Student: The site on this target, a glutaredoxin domain-containing protein from an unclassified Shewanella, has a helical phenylalanine near the end of the chain, with loop glutamates in the same patch. The binder is a nanobody, and I number each chain sequentially.

The target is: MKQGLLLLLIGFCLYKAWQDFGPKPSLPPLYNEPYIAVYGRDSCGHTQRLLQGLKQQGIEPHYLNVDDMNIADSLRARMEKQNIETQRYNLPVVDVNASLTIRPTLASVQDSFLNQ

The starting nanobody is: EVQLVESGGGLVQPGGSLRLSCAASGVTFSTNVMGWFRQAPGKGREFVATHSILNGRTRTNYADSVKGRFTISRDNAGNSVYLQMNSLRAEDTAVYYCLFSTRLLRFSSSDYNYWGQGTQVTVSS

Backbone model:
């Protein structure tokens, strides 16, 4: 009985460690071709500056407005799969070909798209 | 304006190779993408490969179904794009369309795209 309980506790601890620090599941892509998706709001200055900067570079992102509850819920689910905090987070959240980042710079988004 | 001339399609046996070419004229943009989409009978256009240029930096992208078998390249002047297709399969049979775009993304729903007339690729015994 004591050895069985100890093995269960060790197994639980190993499961928690793997869950916290192990490889995260890959996200399914949102679209069938290469993309940048920007989750944000019309009223968010950081969101609008990023969108404008991408467009000025000749990059046409998908804009996903999180004031739509379906978009917000979808973003939360995708962030949870990546173990990203969902109670409080800054906008924009950017998805480059199924890779999420919080409030990235224009240069880092561009580099993530162009990483060769 | 922008005009695209495609060549290199044809009939080939499974496991064979083809090289598609597309020459663009009327282009002066420093930021652009050239690439290939394909359309099998009864299906929509499907992304194959792109070669993007942004301020002297380049990136290639491939559909998962063609990675490792197809290679996209661009000539030194940047006006022509090539698709080397190796290890061809029956499911690669389609009309292949050259793309030129002044936007690096969102090709399937963008008015910034220019398309060639298509070249038939048939993979058959």
């Amino acid at each position: 009985m004591k050895q069985g309980l100890l093995l269960l506790l060790i197994g639980f601890c190993l499961y928690k460690a793997w869950q916290d620090f192990g490889p995260k599941p890959s996200l399914p892509p949102l679209y069938n071709e290469p993309y940048i998706a920007v989750y944000g709001r019309d009223s968010c200055g950081h969101t609008q500056r990023l969108l404008q900067g991408l467009k000025q570079q000749g990059i046409e992102p998908h804009y996903l407005n999180v004031d739509d509850m379906n978009i917000a819920d979808s973003l939360r689910a995708r962030m949870e799969k990546q173990n990203i905090e969902t109670q409080r987070y800054n906008l924009p959240v950017v998805d480059v070909n199924a890779s999420l980042t919080i409030r990235p710079t224009l240069a880092s988004v561009q580099d993530s798209f162009l990483n060769q | 304006e922008v005009q695209l001339v495609e060549s290199g399609g044809g009939l080939v046996q499974p496991g064979g190779s083809l090289r598609l070419s597309c020459a663009a004229s009327g282009v002066t943009f420093s930021t652009n993408v050239m690439g290939w989409f394909r359309q099998a009978p009864g299906k929509g256009r499907e992304f194959v490969a792109t070669h993007s240029i942004l301020n002297g930096r380049t990136r290639t992208n491939y559909a998962d179904s063609v990675k490792g078998r197809f290679t996209i390249s661009r000539d030194n002047a940047g006006n022509s794009v090539y698709l080397q297709m190796n290890s061809l399969r029956a499911e690669d049979t389609a009309v292949y369309y050259c793309l030129f775009s002044t936007r690096l993304l969102r090709f399937s729903s963008s008015d910034y795209n220019y398309w060639g007339q298509g070249t038939q690729v048939t993979v058959s015994s």

How do they meet?

Tutor: The binder's CDR3 lies across that phenylalanine, F113, and the target loops carrying E33 and E60. Its CDR2 meets the helix around target D111 and L114. Every structure and binding outcome here comes from computation, not measurement. Each round builds on the best design so far, which is the baseline.

Student: In round 1, does the binder change R103Y make binding tighter or looser?

Tutor: Far looser, by prediction. R103 in CDR3 rests against target G58 and E60 and forms a salt bridge with E60. With tyrosine, no reliable pose emerges. Losing the positive charge beside that glutamate is a likely cause, and the baseline stays.

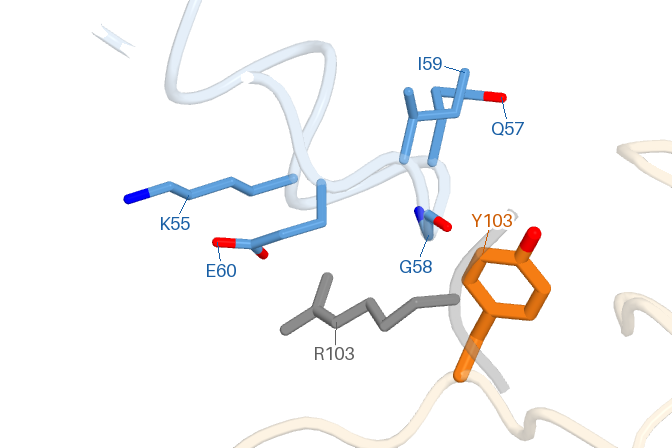
R103Y laid onto the earlier pose near target G58 and E60, with the old side chain gray, the new one orange and target residues blue. Dashes in these pictures mark polar contacts in a single prediction; the discussion ignores those that don't recur across predictions.

Student: Round 2, L105G: good idea or bad idea?

Tutor: Good idea; predicted affinity rises. The CDR3 leucine touches target P34, Y35, I36, I59 and F113. Glycine gives up that packing and makes a backbone hydrogen bond with I36. Binder L104 and R106 also gain backbone bonds with target E60, and binder T31 reaches G58, though the loop loses some contacts with I59, P61 and E33. Removing the side chain probably lets the main chains fit together more closely. L105G joins the baseline.

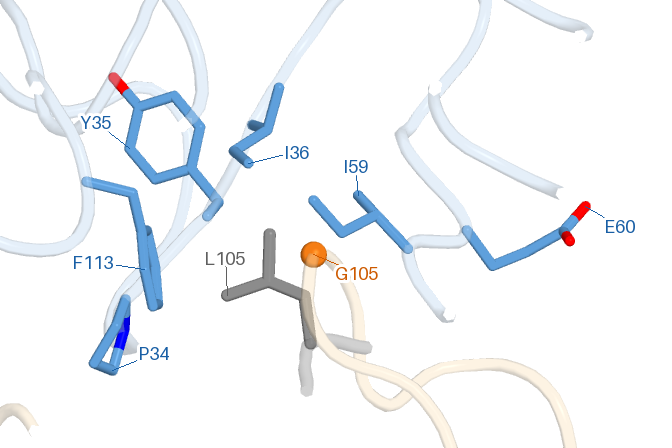
L105G beside target P34, Y35, I36, I59, E60 and F113.

Student: For round 3, explain briefly how S52G+Y112H affects binding.

Tutor: It erodes predicted binding severely. In the baseline, S52 in CDR2 only grazes target F113, while Y112 in CDR3 leans on E60. The variant cannot be placed with confidence. Glycine may loosen CDR2, or histidine may cover E60 less well, but the pair does not separate these effects.

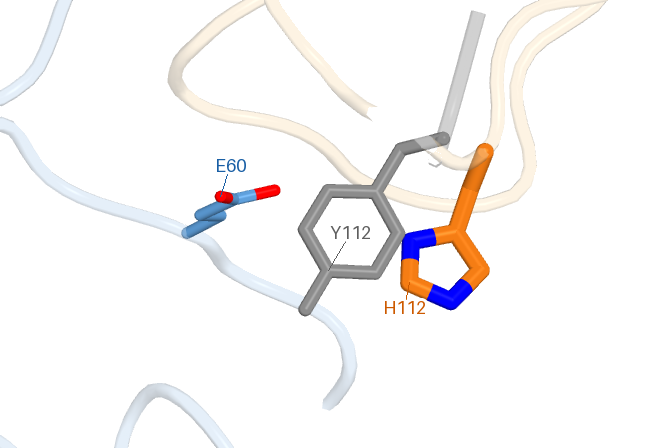
Y112H beside target E60.

Student: Does F107Y, in round 4, bind more tightly or more loosely than the baseline?

Tutor: Much more loosely, as modelled. F107 in CDR3 lies against target E33. Tyrosine instead has a backbone hydrogen bond to E33, the pose shifts, and binder Y112 loses contact with E60. The added hydroxyl seems hard to accommodate, so a new hydrogen bond need not mean a gain.

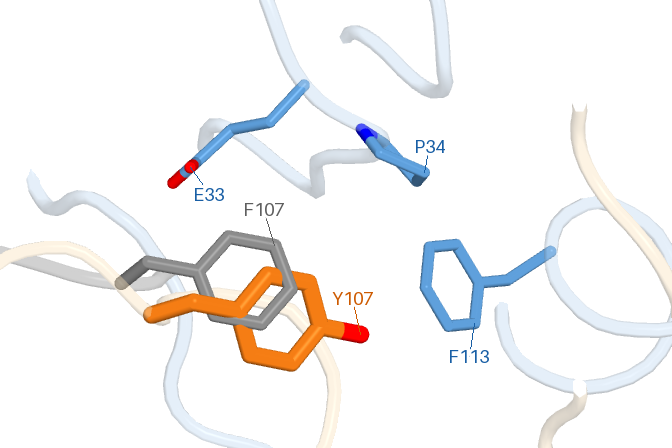
F107Y with target E33, P34 and F113.

Student: Is R106Y a good or bad idea in round 5?

Tutor: Bad idea; computed binding drops steeply. R106 pairs its backbone with target E60 and lies along E60, P61 and H62. The tyrosine variant finds no dependable pose. Tyrosine has the same backbone groups, which suggests that the flexible, positive side chain matters on this acidic stretch.

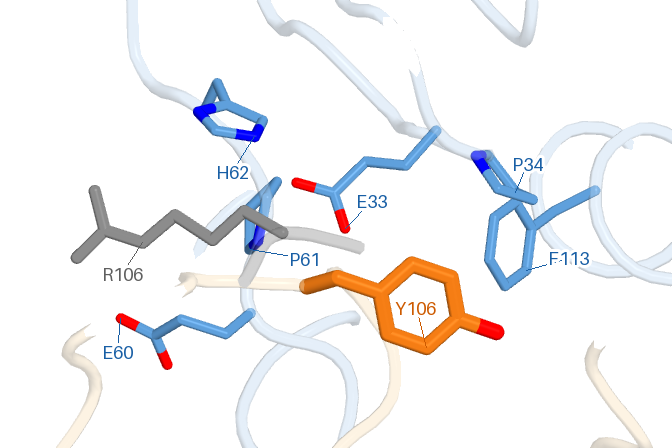
R106Y near target E60, P61 and H62.

Student: What does R57E do in round 6?

Tutor: It greatly weakens predicted binding. Binder R57 in CDR2 forms a salt bridge with target D111 and touches L114. Glutamate keeps the L114 contact but loses the bridge, and probably repels D111. Elsewhere, binder T31 leaves target G58, binder N55 loses its hydrogen bond to target Q57, and binder R103 stops packing against E60.

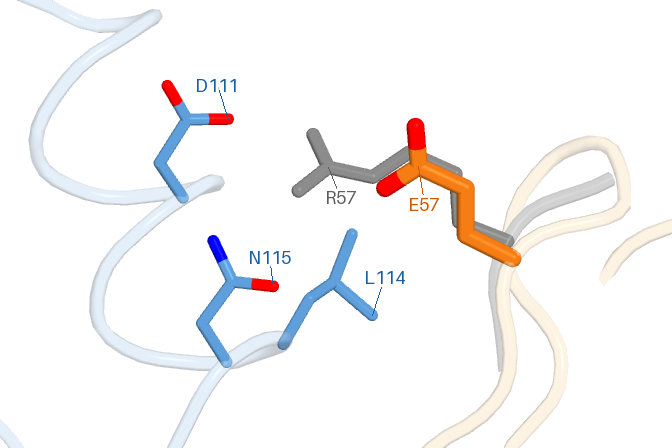
R57E beside target D111, L114 and N115.

Student: Round 7 is R59L. Tighter or looser?

Tutor: Far looser, the prediction says. R59 in CDR2 contacts target L114 and Q116 and hydrogen-bonds to the backbone of N115. Leucine sits against F113 and L114, but its side chain cannot hydrogen-bond. Hydrophobic contact apparently does not replace a polar link to the end of this helix.

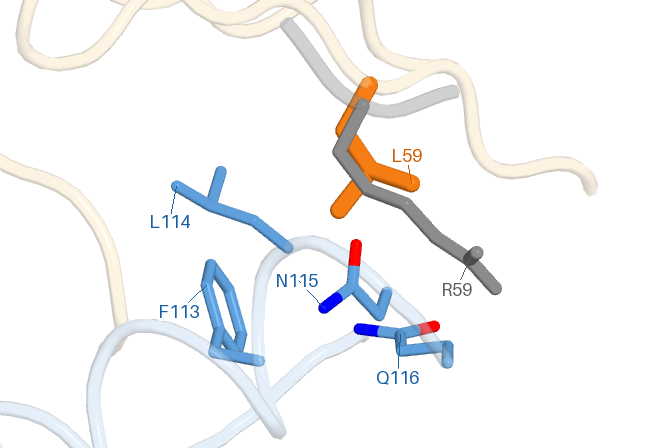
R59L with target F113, L114, N115 and Q116.

Student: And F107R in round 8, good idea or bad?

Tutor: Bad; expected affinity falls sharply. The phenylalanine's contact with target E33 gives way to an uncertain pose. Arginine looks like a natural partner for glutamate, but this position may need a nonpolar surface against the carbon portion of E33 more than it needs an opposite charge.

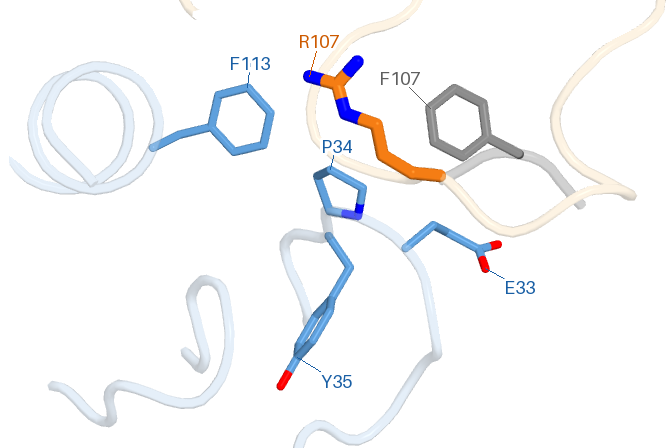
F107R laid onto the earlier pose near target E33, P34 and Y35.

Student: How does L54F affect binding in round 9?

Tutor: It cuts modelled binding heavily. L54 in CDR2 nestles among target Q57, Q110 and L114, and with phenylalanine there is no convincing placement. Both residues are hydrophobic, so the ring's size or shape is the likely problem.

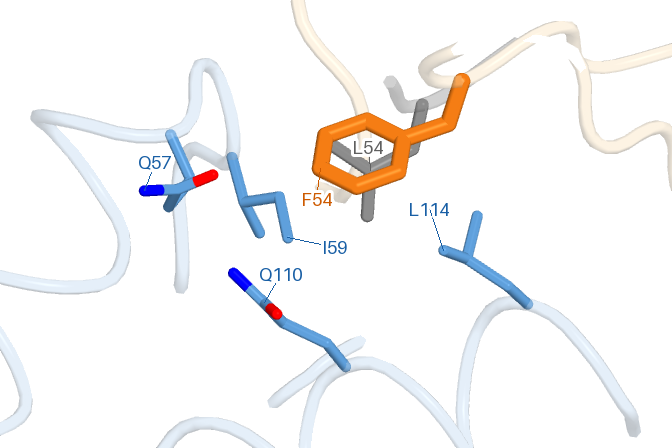
L54F among target Q57, I59, Q110 and L114.

Student: In round 10, is L54I+R57G tighter or looser than the baseline?

Tutor: It is predicted to be much looser. The baseline has binder L54 tucked against the target and binder R57 bridging to D111, whereas the variant has no trustworthy pose. Glycine cannot make that bridge, and isoleucine branches closer to the backbone than leucine does. Either could contribute.

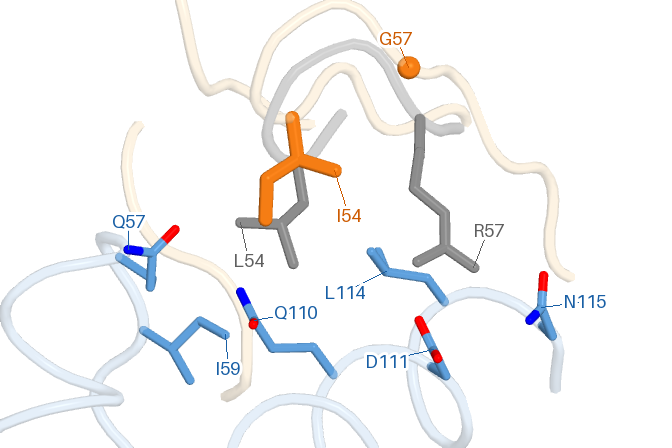
L54I+R57G near target Q57, Q110, D111 and L114.

Student: Round 11, R103G+F107L: good or bad for binding?

Tutor: Bad; predicted binding drops a long way. Glycine at 103 hardly reaches target G58 and E60, and the salt bridge is gone. L107 keeps contact with E33 and adds P34, while binder L104 gains I59. I suspect the missing arginine, which fits round 1, though neither change is tested alone.

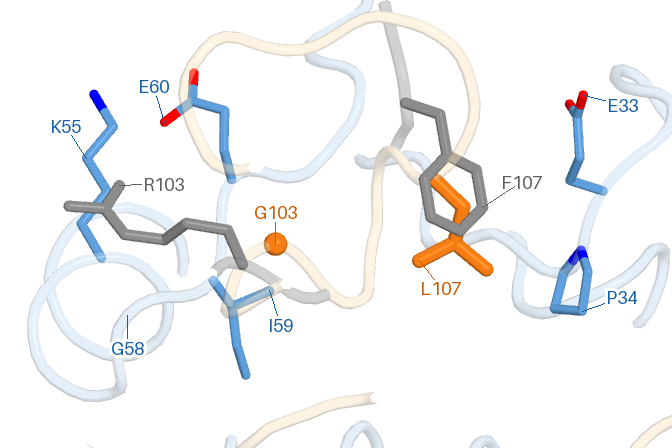
R103G+F107L with target E33, P34, G58 and E60.

Student: Describe the effect of S52W in round 12.

Tutor: It strongly erodes computed binding. Serine just brushes target F113, and tryptophan leaves the complex without a settled pose. A light contact does not guarantee spare room, and the large ring may crowd the interface or the binder's own loops.

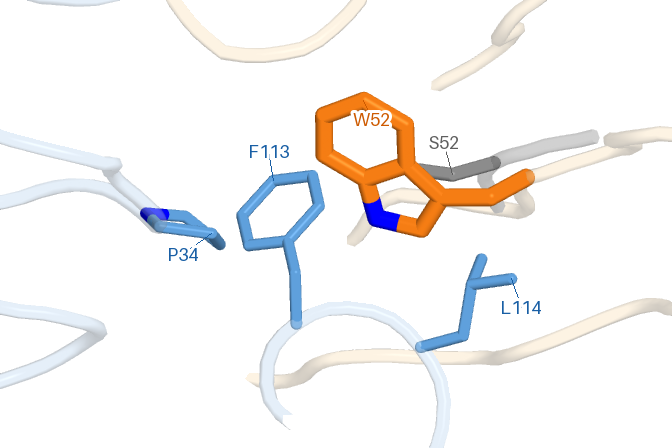
S52W near target P34, F113 and L114.

Student: Does L104R+G105A tighten or loosen binding in round 13?

Tutor: It loosens it greatly, by prediction. Binder L104 touches target F113 and pairs its backbone with G58 and E60, while G105 pairs with I36. The variant yields no reliable arrangement. Arginine puts charge at a hydrophobic contact, and alanine's methyl might obstruct the close backbone approach, but their shares are unknown.

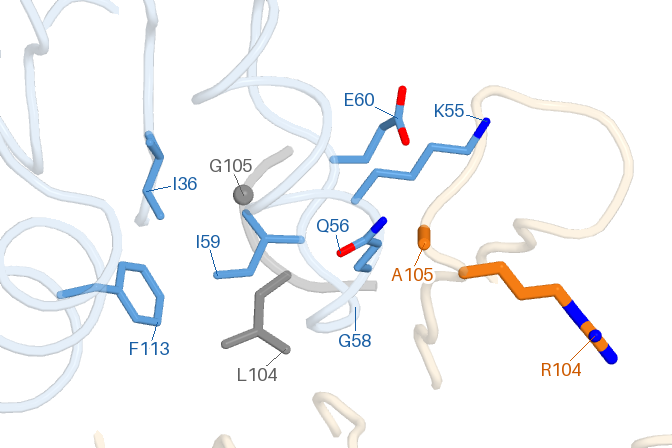
L104R+G105A laid onto the earlier pose near target I36, G58, E60 and F113.

Student: Is T58D+L104Y, in round 14, a good idea or a bad one?

Tutor: A bad one; modelled affinity plunges. Binder T58 in CDR2 only skims target L114, and L104 sits against F113. With both replaced, the pose is unresolved. Tyrosine may be too bulky, or the new negative charge may be unwelcome on this acidic face. The contacts cannot decide between them.

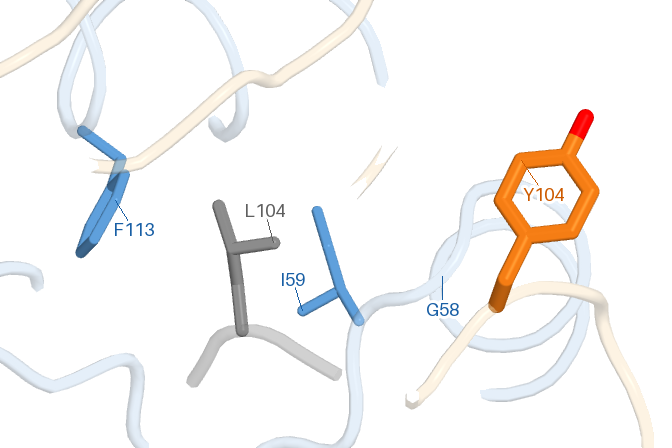
L104Y beside target G58, I59 and F113.

Student: What does S52E do in round 15?

Tutor: It reduces expected binding drastically. In place of serine's faint contact with target F113, there is no credible pose. Glutamate may bring an unpaired charge into a tight, nonpolar space. Together with S52W, this suggests little tolerance for larger residues here.

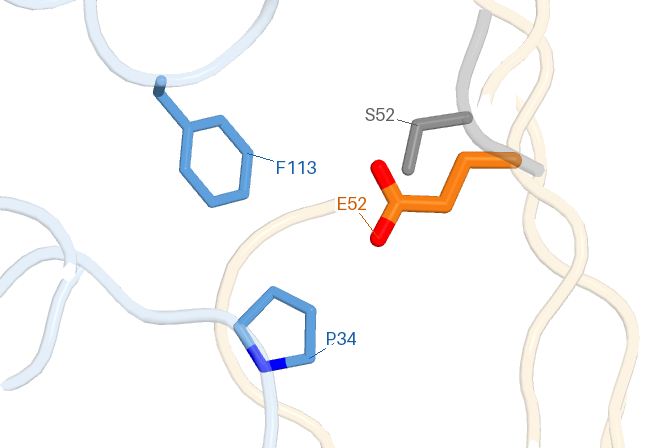
S52E near target P34 and F113.

Student: Round 16 is R59S+F107L. More tightly or more loosely?

Tutor: More tightly than the baseline, as predicted. S59 gives up arginine's contacts with target N115 and Q116, but still touches L114 and now hydrogen-bonds to its backbone. L107 rests on E33 as phenylalanine does. Plausibly, serine supplies the polar link that leucine lacks in round 7, while position 107 stays nonpolar. Neither earns the credit alone, and both join the baseline.

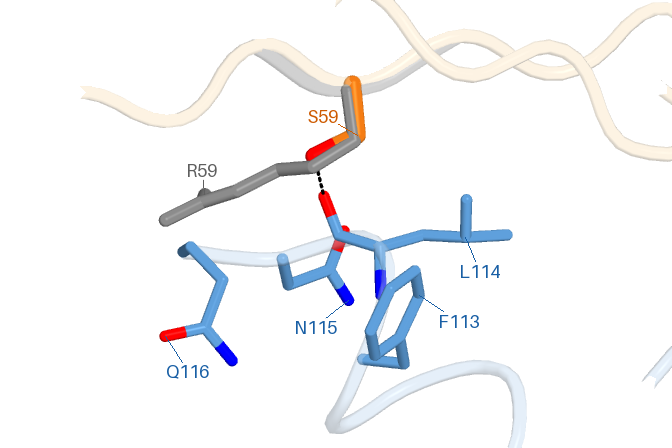
R59S with target F113, L114, N115 and Q116.

Student: Round 17, L54M+Y112L: good idea or bad idea?

Tutor: Bad idea; computed binding falls far below the new baseline. There, binder L54 fits against target Q57, Q110 and L114, and binder Y112 against E60. The variant has no well-defined pose. Methionine is more flexible than leucine, and leucine lacks tyrosine's broad ring, so either fit could suffer.

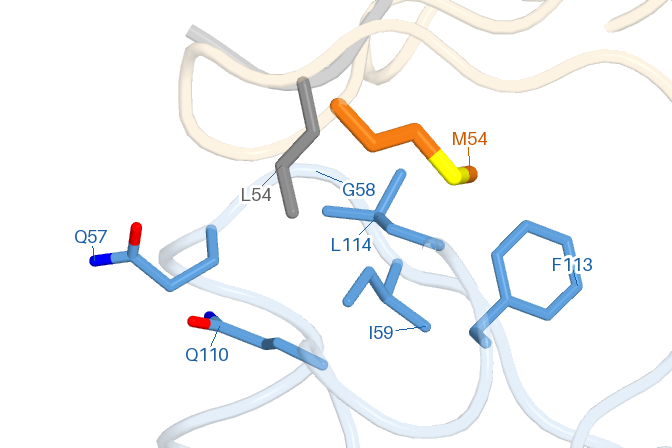
L54M laid onto the earlier pose near target Q57, Q110 and L114.

Student: Which design is best overall?

Tutor: The one carrying R59S+L105G+F107L. It is predicted to bind far better than the start, with a confidently modelled interface.

Its sequence is: EVQLVESGGGLVQPGGSLRLSCAASGVTFSTNVMGWFRQAPGKGREFVATHSILNGRTSTNYADSVKGRFTISRDNAGNSVYLQMNSLRAEDTAVYYCLFSTRLGRLSSSDYNYWGQGTQVTVSS

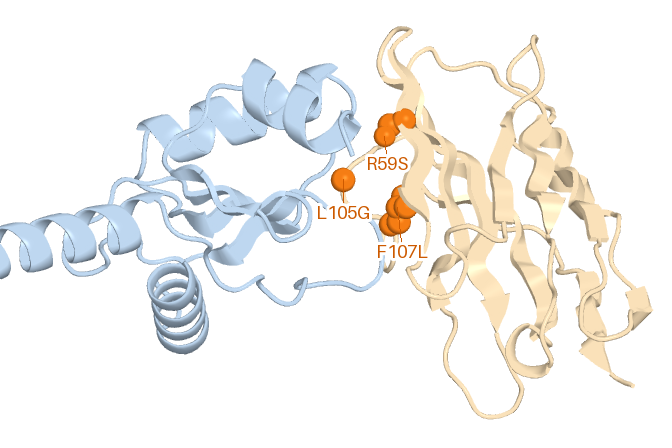
The whole final complex, with the target pale blue, the binder pale orange and the side chains that differ from the start as orange spheres.

Student: So what does this target want from a binder?

Tutor: The predictions favor a CDR3 whose backbone, from 104 to 106, hydrogen-bonds directly to the backbone of target I36, G58 and E60. That goes with glycine at 105 and leucine at 104 against target F113. Around target E60, they favor binder R103, R106 and Y112, although R103 shows packing without a salt bridge in the final model. Against target E33, they favor a nonpolar residue at 107, leucine or phenylalanine.

In CDR2, they favor leucine at 54 against the helix, arginine at 57 for target D111, a small serine at 52, and a side chain at 59 that can hydrogen-bond to the target backbone, such as serine.

They argue against removing the arginines that face acidic residues, adding bulk at 52 or 54, and placing tyrosine or arginine at 107. The preferences at 104 and 112 are less certain, because those positions change only alongside others.